Designing a minibinder against neuroglobin from Pectinidae

Start with a lysine. It sits on a helix of the target, neuroglobin from Pectinidae (the scallop family), a member of the heme-binding globin family. Its long, positively charged side chain stands beside hydrophobic and aromatic neighbours, so a binder had to offer it a negative charge and still cover the greasy surface around it. The binder here was a minibinder of 68 residues.

Target sequence: MEGTKTPLSSGDKILIKQSWSQFTSTGSLADVGVPMFAKLFADYPDVKTLFSFMREGGGSLESEAVRNHAEGVMGVVGTAVESIDNLEGLVPTVRSLGAKHYTYGAQTAHLGPVGECLLYAMEKKLKEKFTNETKLAWLKLYDVISVAFQDGLEEEGRKQG
Starting binder: SREAREMREFFRLFVDSLDDPPLRAALRRRLERAGSRAARRILRALSSFEAMLRGHGPPLPFFFVAAV

Co-folded model of the target and the binder:
């Protein structure tokens, strides 16, 4: 749980806000989110099966379902960025989201792959602007969110198990 | 800030509504009345979620940041 003990510095927050603004300055949220899913499905095909629209439709990355999902995930990321100065305020909501995902079959082992692919998509678009310092700042943010999500997932598993 | 607080509140209401169609309908009306930037953002998320439901049966929620 070391990620929850490493708070975001003022510099981290600036880097996250700046890079998010740059990442989303061109293209829709769907446009910027699809490459994350492309990487995820290519590198982690077993994770692909968690997405009902991939099981039913043969897996087209061009589908409206993939674009809608990408838009939603990037919207959640954007909400975290807008709340960067009070991430503790998001924790109960993210925990609740994690609990709902227990019913949908999500597992803690899926957390690393998703974070990896988010950073891949940002690095691919931002290139040299996505400095090592910026990447580390995003990893801290991802750790805060994923710990809260995991807490909710595990708590719900205990209640139903 | 006020915008950040509003965003967190609407996001919470959105998450609470995922498994509750009447609650989602009520939230949609509230977001439409509010008209703020936060409201419009969450309204788009709500519409995307409902579009996914129409296409696929029981959802894998697309706001599963860590698993998706």
């Amino acid at each position: 749980m070391e990620g929850t003990k490493t708070p975001l510095s003022s510099g981290d927050k600036i880097l996250i806000k700046q890079s998010w603004s740059q990442f989303t300055s061109t293209g829709s949220l769907a446009d910027v989110g699809v490459p994350m899913f492309a990487k995820l499905f290519a590198d982690y095909p077993d994770v692909k099966t968690l997405f009902s629209f991939m099981r039913e439709g043969g897996g087209s990355l061009e589908s409206e379902a993939v674009r809608n999902h990408a838009e939603g995930v990037m919207g959640v990321v954007g909400t975290a960025v807008e709340s960067i100065d009070n991430l503790e305020g998001l924790v109960p909501t993210v925990r609740s989201l994690g609990a709902k995902h227990y019913t949908y079959g999500a597992q803690t082992a899926h957390l690393g792959p998703v974070g990896e692919c988010l950073l891949y998509a940002m690095e691919k678009k931002l290139k040299e602007k996505f400095t090592n310092e910026t990447k580390l700042a995003w990893l801290k943010l991802y750790d805060v969110i994923s710990v809260a999500f995991q807490d909710g997932l595990e708590e719900e598993g205990r209640k139903q198990g | 800030s006020r915008e950040a607080r509003e965003m967190r509140e609407f996001f919470r209401l959105f998450v609470d509504s995922l498994d509750d169609p009447p609650l989602r309908a009520a939230l949609r009306r509230r977001l439409e009345r509010a008209g703020s930037r936060a409201a419009r953002r969450i309204l788009r998320a709500l519409s995307s979620f409902e579009a996914m439901l129409r296409g696929h049966g029981p959802p894998l929620p697309f706001f599963f940041v860590a698993a998706v």

That lysine is the target's Lys100. In the starting design, binder Asp19, in the loop after helix 1, formed a salt bridge with it and a hydrogen bond to target Tyr104. Helix 1 lay along the target's 79 to 100 stretch, helix 3 supplied Arg44 and His56, and the C-terminal loop covered a largely hydrophobic and aromatic patch. All structures and outcomes below were computed by a structure prediction model; none has been checked by experiment. Each step changed the best design so far, called the parent, which was replaced only when a variant was predicted to bind better.

Step 1. Consider R8K, V15P and R44L together, which were predicted to worsen binding by a wide margin, so the parent stayed. On helix 1, Arg8 had packed on target Ser83, Asn86 and Gly89, and Val15 on Thr93, Ser96, Leu97 and Lys100. On helix 3, Arg44 had formed a salt bridge with Glu71. The variant could not be placed reliably, so its contacts cannot be read. Proline usually disrupts a helix, which probably contributed, though the three mutations were not separated.

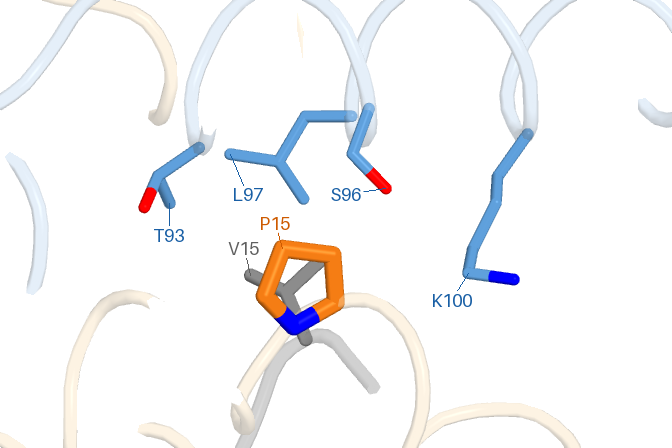
V15P, with the old side chain in gray, the new one in orange and target residues Thr93, Ser96, Leu97 and Lys100 in blue. Each close-up shows one of several predicted models, with close polar atoms joined by dashes; some don't hold up in repeat predictions, and the text doesn't count them.

Step 2. It was the V65A variant whose binding was assessed here, and that binding was predicted to be far weaker than the parent's. The parent stayed. Val65, in the C-terminal loop, had packed on target Val76; with Ala65 the model found no dependable placement. Alanine offers less hydrophobic surface, but so small a trim does not obviously explain so large a fall.

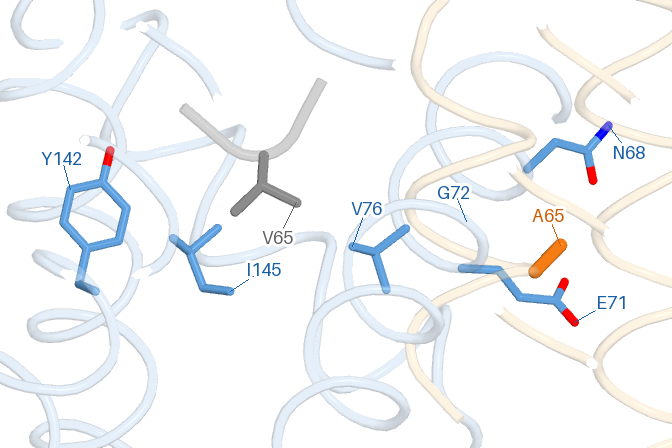
V65A laid onto the earlier design's pose, near target residues including Gly72, Val76 and Ile145.

Step 3. R41H, M52H and F63N vs. the parent: far weaker, by prediction, and not carried forward. Arg41 and Met52, both on helix 3, had made only light contact, Arg41 with target Gly75, Gly78, Thr79 and Glu82, and Met52 with His69. Phe63, in the C-terminal loop, had packed on Gly72 and Val76. The new arrangement was too uncertain to read. Polar asparagine was probably a poor substitute for phenylalanine beside a valine, but the mutation was never tried alone.

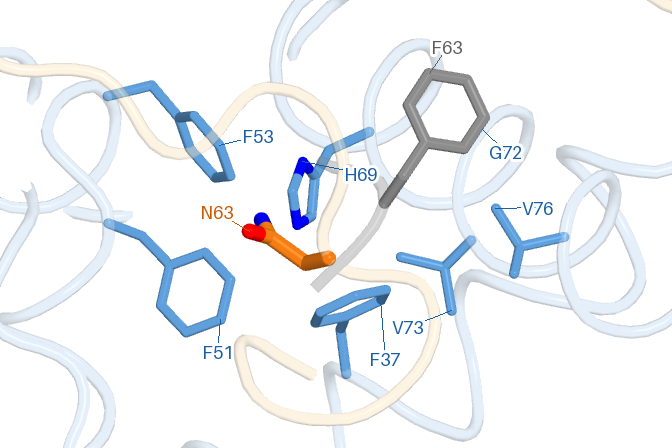
F63N laid onto the earlier design's pose, near target residues including His69, Gly72 and Val76.

Step 4. The way I see it, F11Y, P58R and A66N together were a non-event for predicted binding, and the parent stayed. On helix 1, Phe11 had packed on target Val76, Thr79, Leu90 and Thr93; Tyr11 kept only Thr93. In the loop, Arg58 brushed Tyr104, where Pro58 had no steady contact, and Asn66 lost Ala66's packing on Phe149. Elsewhere, His56 gained a hydrogen bond to Ser52 but left Ala65, Pro61 packed on Ala106, and Phe62 moved from His69 to His110. The gains may have offset the losses.

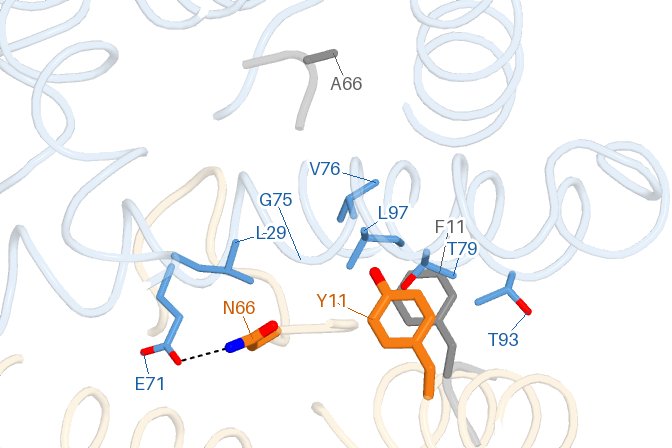
F11Y and A66N, with target residues including Val76, Thr79 and Thr93.

Step 5. Here F11P, L18I and V68I lowered predicted binding sharply, and the parent was kept. Phe11 had the four contacts just described, Leu18 near the end of helix 1 had packed on target Lys100, and Val68, the last residue of the chain, had grazed Phe51. No trustworthy placement emerged for the variant. Proline within helix 1 is again a likely contributor, though not an isolated one.

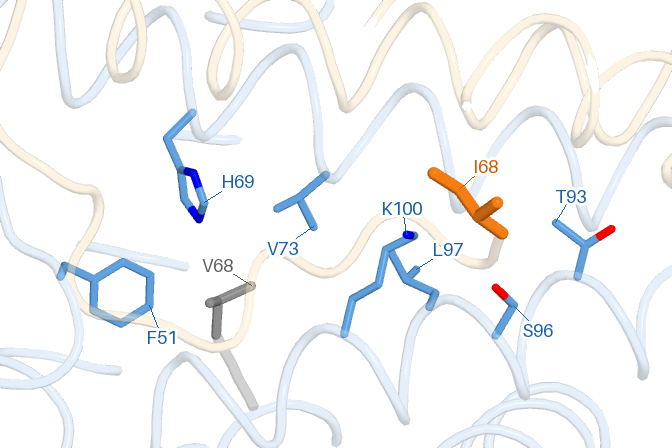
V68I laid onto the earlier design's pose, near target residues including Phe51, His69 and Val73.

Step 6. The effect of R8M, R41H and A67E on predicted binding, judged against the parent, was a large reduction, and none was kept. Arg8 had packed on target Ser83, Asn86 and Gly89, while Arg41 had made only light contacts. Ala67, in the C-terminal loop, had lightly touched Val47, Leu50, Phe51, His110 and Val114. The model again gave no clear placement. A charged glutamate among mostly hydrophobic neighbours may have been costly, but the shares are unknown.

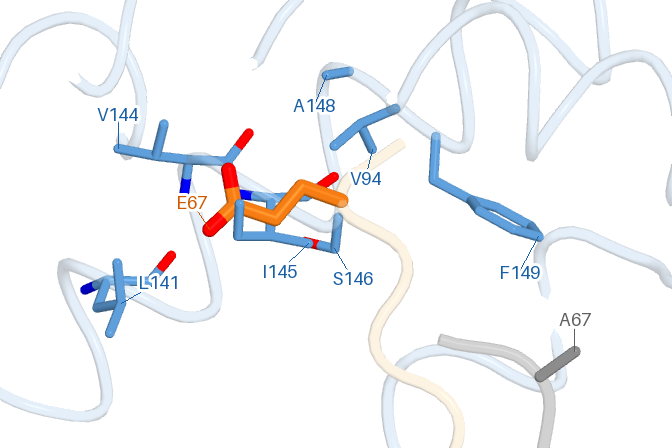
A67E laid onto the earlier design's pose, near target residues including Leu141, Ile145 and Phe149.

Step 7. Consider F64A, which was predicted to leave binding about where it was; the parent stayed. Phe64, in the C-terminal loop, had only skimmed target His101, and Ala64 skimmed His101 and Ala106. The binder shifted a little: Arg44 now also packed on Glu71, while Arg8 lost Gly89. Phe64 seems to have contributed little in this parent, so there was little to lose.

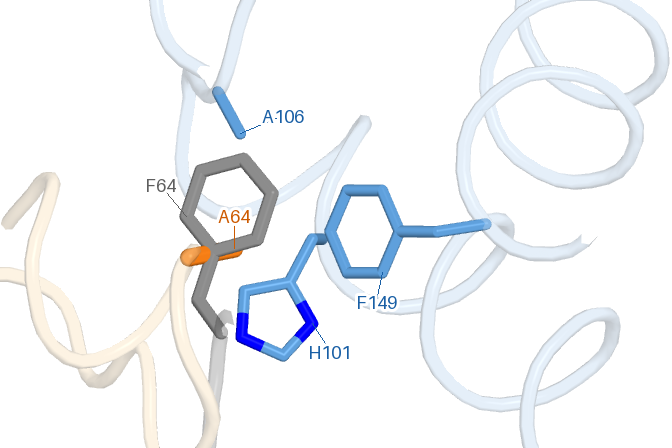
F64A, with target residues His101, Ala106 and Phe149.

Step 8. It was F11Y alone that was assessed here, and its binding was predicted to be weaker than the parent's. It was dropped. Phe11's packing on target Val76, Thr79, Leu90 and Thr93 gave way to a placement too uncertain to interpret. Tyrosine's polar hydroxyl may suit that patch poorly, yet step 4 carried the same mutation with two others at no clear cost, so its effect depends on context.

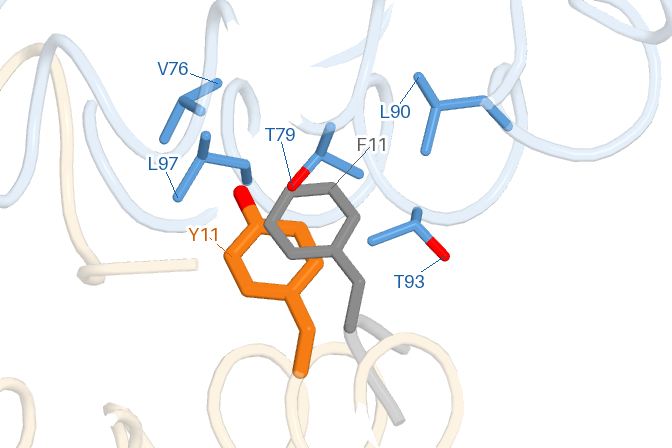
F11Y, with target residues including Val76, Thr79, Leu90 and Thr93.

Step 9. P59Q, L60E and F62M vs. the parent: equivalent, by prediction, so the parent stayed. All three sit in the C-terminal loop. Pro59 had lightly touched target Tyr104, and Gln59 touched Thr103 as well. Leu60 had packed on Phe51, Ser52 and Tyr104; Glu60 instead packed on and hydrogen-bonded to Ser52, including its backbone. Met62 kept Phe62's packing on His69 and added a hydrogen bond from its own backbone to His101. As the binder shifted, Phe64 packed on Val114 and His56 left Ala65. New hydrogen bonds may have balanced the lost packing.

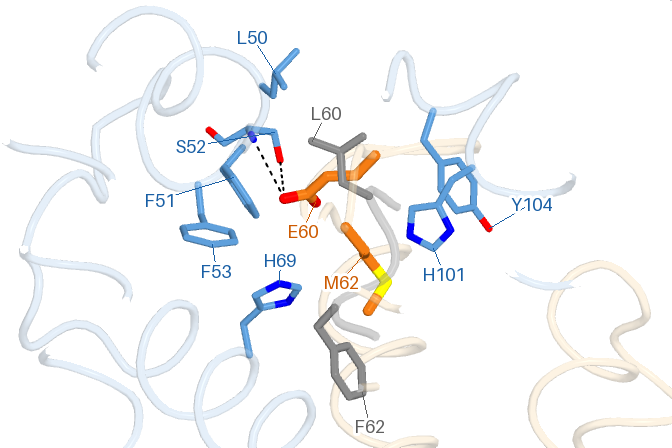
L60E and F62M, with target residues including Phe51, Ser52, His69 and His101.

Step 10. To my eye, H56Y, F62L and F64L were a heavy loss for predicted binding, and the parent stayed. On helix 3, His56 had packed on target Phe53 and Ala65 and hydrogen-bonded to Glu56. Phe62 had packed on His69, and Phe64 had only skimmed His101. The variant had no reliable placement. Since Met62 and Ala64 were tolerated in earlier steps, the cause remains open.

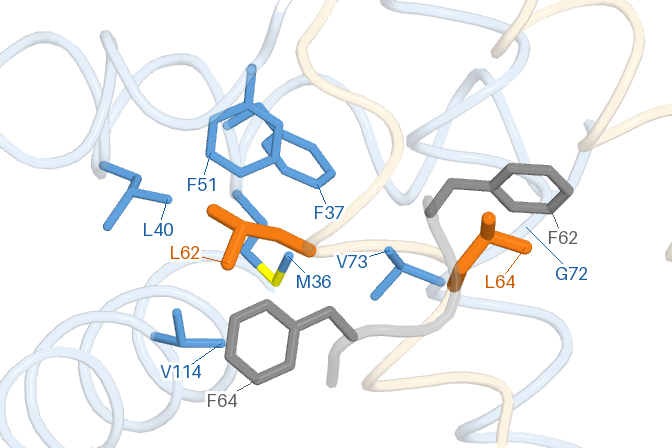
F62L and F64L laid onto the earlier design's pose, near target residues including Phe51, Gly72 and Val114.

Step 11. Here R41Q, S48L and M52E raised predicted binding, and the variant became the new parent. All three lie on helix 3. Gln41 touched only target Glu82, fewer residues than Arg41 had. Leu48 packed on Asn68 and Glu71, which Ser48 had merely brushed, and Glu52 formed a hydrogen bond with His69, where Met52 had made slight contact. The larger leucine and the polar partner for His69 are plausible sources of the gain, but the three mutations came together.

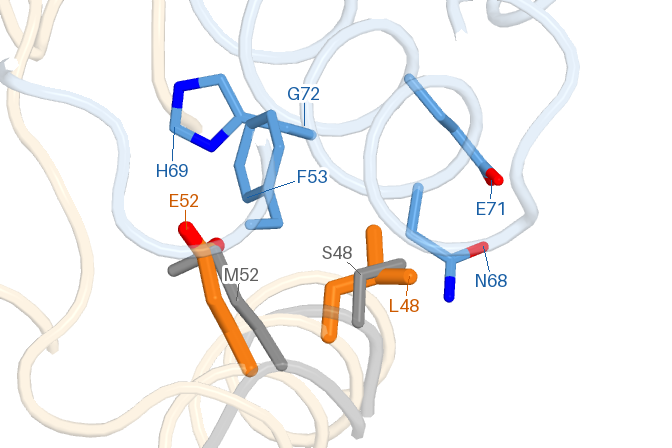
S48L and M52E, with target residues including Asn68, His69 and Glu71.

Step 12. The effect of D16W on predicted binding, judged against the new parent, was a reduction, and it was not kept. Asp16, on helix 1, had lightly touched target Ser96 and Lys100; Trp16 touched only Lys100, and the binder shifted. Losing a negative charge near the lysine may have hurt.

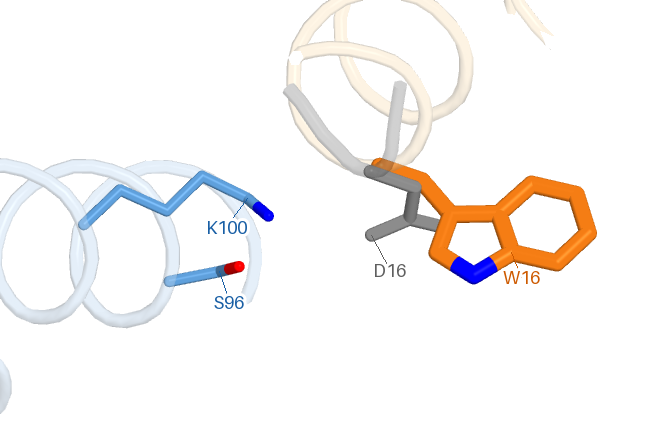
D16W, with target residues Ser96 and Lys100.

Step 13. Consider L18F, which was predicted to leave binding essentially unchanged; the parent stayed. Leu18 had packed on target Lys100, and Phe18 packed on Leu97 too. Meanwhile His56 lost its hydrogen bond to Glu56, which may have cancelled the benefit of the larger side chain.

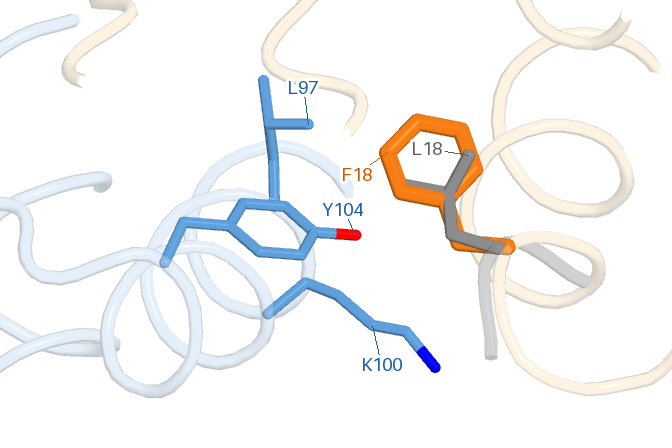
L18F, with target residues Leu97, Lys100 and Tyr104.

Step 14. It was the F49I variant that was assessed here, and its binding was predicted to be weaker than the parent's, so it was set aside. Phe49, on helix 3, had made light contact with target Tyr104; Ile49 made none that lasted, and His56 lost its packing on Phe53. The smaller, non-aromatic side chain probably covered less of this aromatic neighbourhood.

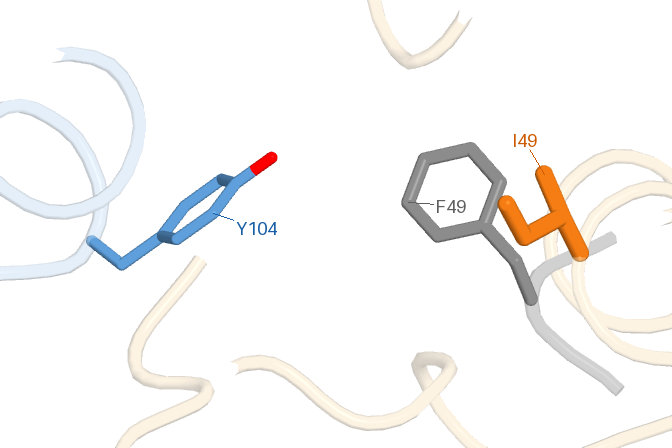
F49I, with target residue Tyr104.

Step 15. V65A vs. the parent: stronger, by prediction, and carried forward. This was the mutation of step 2, now made in a parent that had Gln41, Leu48 and Glu52. Val65 had packed on target Val76, whereas Ala65 only brushed His101. The contacts do not explain the gain. The lesson is that the same mutation can be predicted to fare differently in a different background.

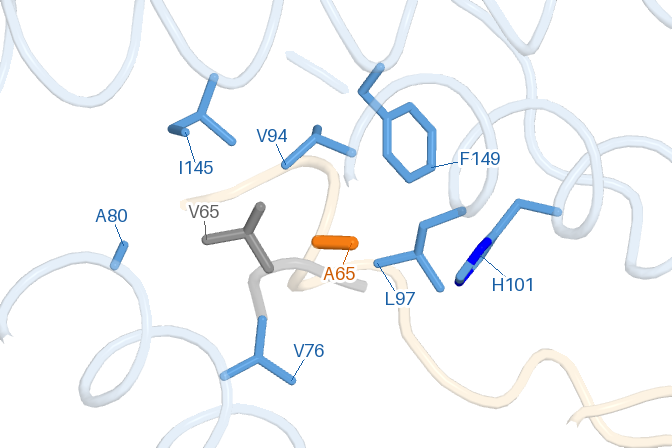
V65A, with target residues including Val76, His101 and Phe149.

Step 16. In my reading, E3R, M7L and L53V were a gain for predicted binding, and the variant became the parent. At the start of helix 1, Glu3 had no steady contact, while Arg3 formed a salt bridge with target Glu82. Leu7 packed on Thr79 and Glu82 just as Met7 had, and position 53, on helix 3, had no steady contact before or after. With a small shift, Gln41 hydrogen-bonded to Thr79, Pro61 packed on Leu50, and Phe64 exchanged Val114 for Val76, while Arg44 lost its packing on Glu71. The new pairing of opposite charges is the likeliest contributor, though it was not isolated.

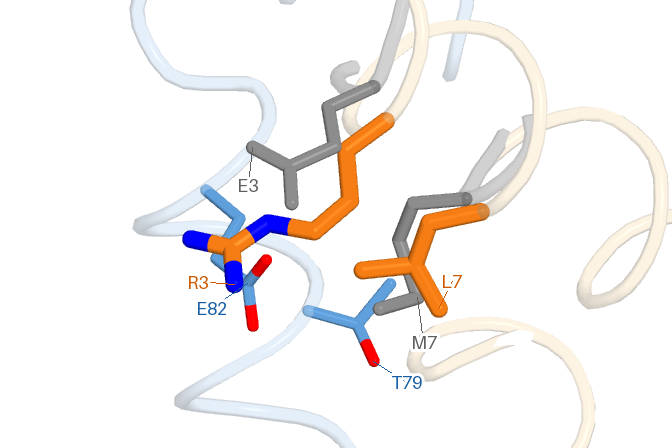
M7L and E3R, with target residues Thr79 and Glu82.

Step 17. Here H56Y, P61V and F64L lowered predicted binding, and the parent stayed. Tyr56 kept His56's packing on target Phe53 and Ala65 and added Ser52. Val61 kept Leu50 but lost Phe51, Tyr104, Ala106 and the backbone's hydrogen bond to His69. Leu64 packed on Phe51 instead of Val76 and Leu97, and Glu52 moved from packing on His69 to packing on Phe53. The losses at position 61 were the broadest and may have weighed most.

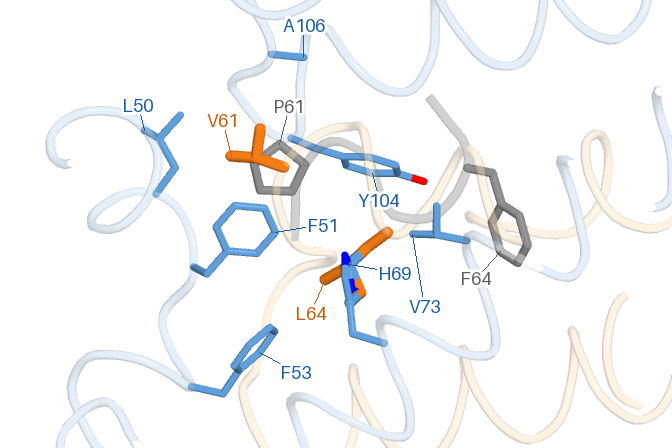
F64L and P61V, with the old binder laid onto the new pose, near target residues including Leu50, Phe51, Tyr104 and Ala106.

Step 18. The effect of V15E, D19M and P59F on predicted binding, judged against the parent, was a large reduction, and the parent stood. Val15 had packed on target Thr93, Ser96, Leu97 and Lys100; Asp19 had held its salt bridge with Lys100 and its hydrogen bond to Tyr104; Pro59 had packed on Tyr104. The variant had no dependable placement. Methionine carries no charge to pair with Lys100, a probable part of the loss.

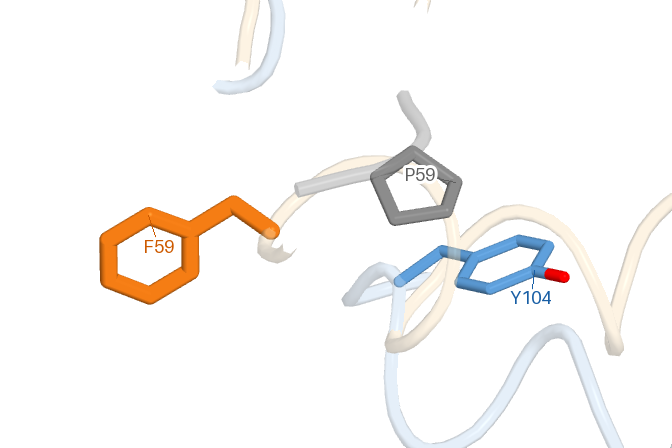
P59F laid onto the earlier design's pose, near target residue Tyr104.

The best design was therefore the one from step 16, carrying E3R, M7L, R41Q, S48L, M52E, L53V and V65A. It was predicted to bind far better than the starting design, with a confidently placed interface.

Final binder: SRRARELREFFRLFVDSLDDPPLRAALRRRLERAGSRAARQILRALSLFEAEVRGHGPPLPFFFAAAV

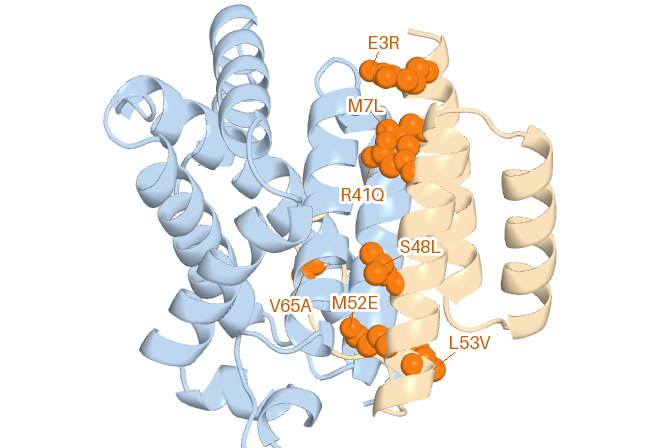
The whole final complex, with the target in pale blue, the binder in pale orange and the side chains that differ from the start as orange spheres.

What does this target want from a binder? The predictions favor a helix 1 with a hydrophobic face: leucine or methionine at 7, phenylalanine at 11, valine at 15, and leucine or phenylalanine at 18, set against target residues from Val76 to Lys100. They favor keeping Asp19 for Lys100 and Tyr104, and Asp16 close by. On helix 3, they favor Arg44 opposite Glu71, leucine at 48, glutamate at 52 facing His69, and phenylalanine at 49. Arg3 opposite Glu82 looks useful too. In the C-terminal loop, Pro61 and the phenylalanines at 62 to 64 cover the patch around Phe51, His69, Val76 and Ala106, although 62 and 64 tolerated some changes in the earlier parent.

What to avoid is less certain, because most of the large losses came from combined mutations. Proline inside helix 1, a negative charge at 15 or 67, and loss of the charges at 19 or 44 all appeared in variants predicted to be much weaker, but none was tested alone. Tyrosine at 11 was predicted to hurt by itself, yet not in company. Alanine at 65 helped only in the later parent, so a mutation that fails once may deserve another look after its surroundings change.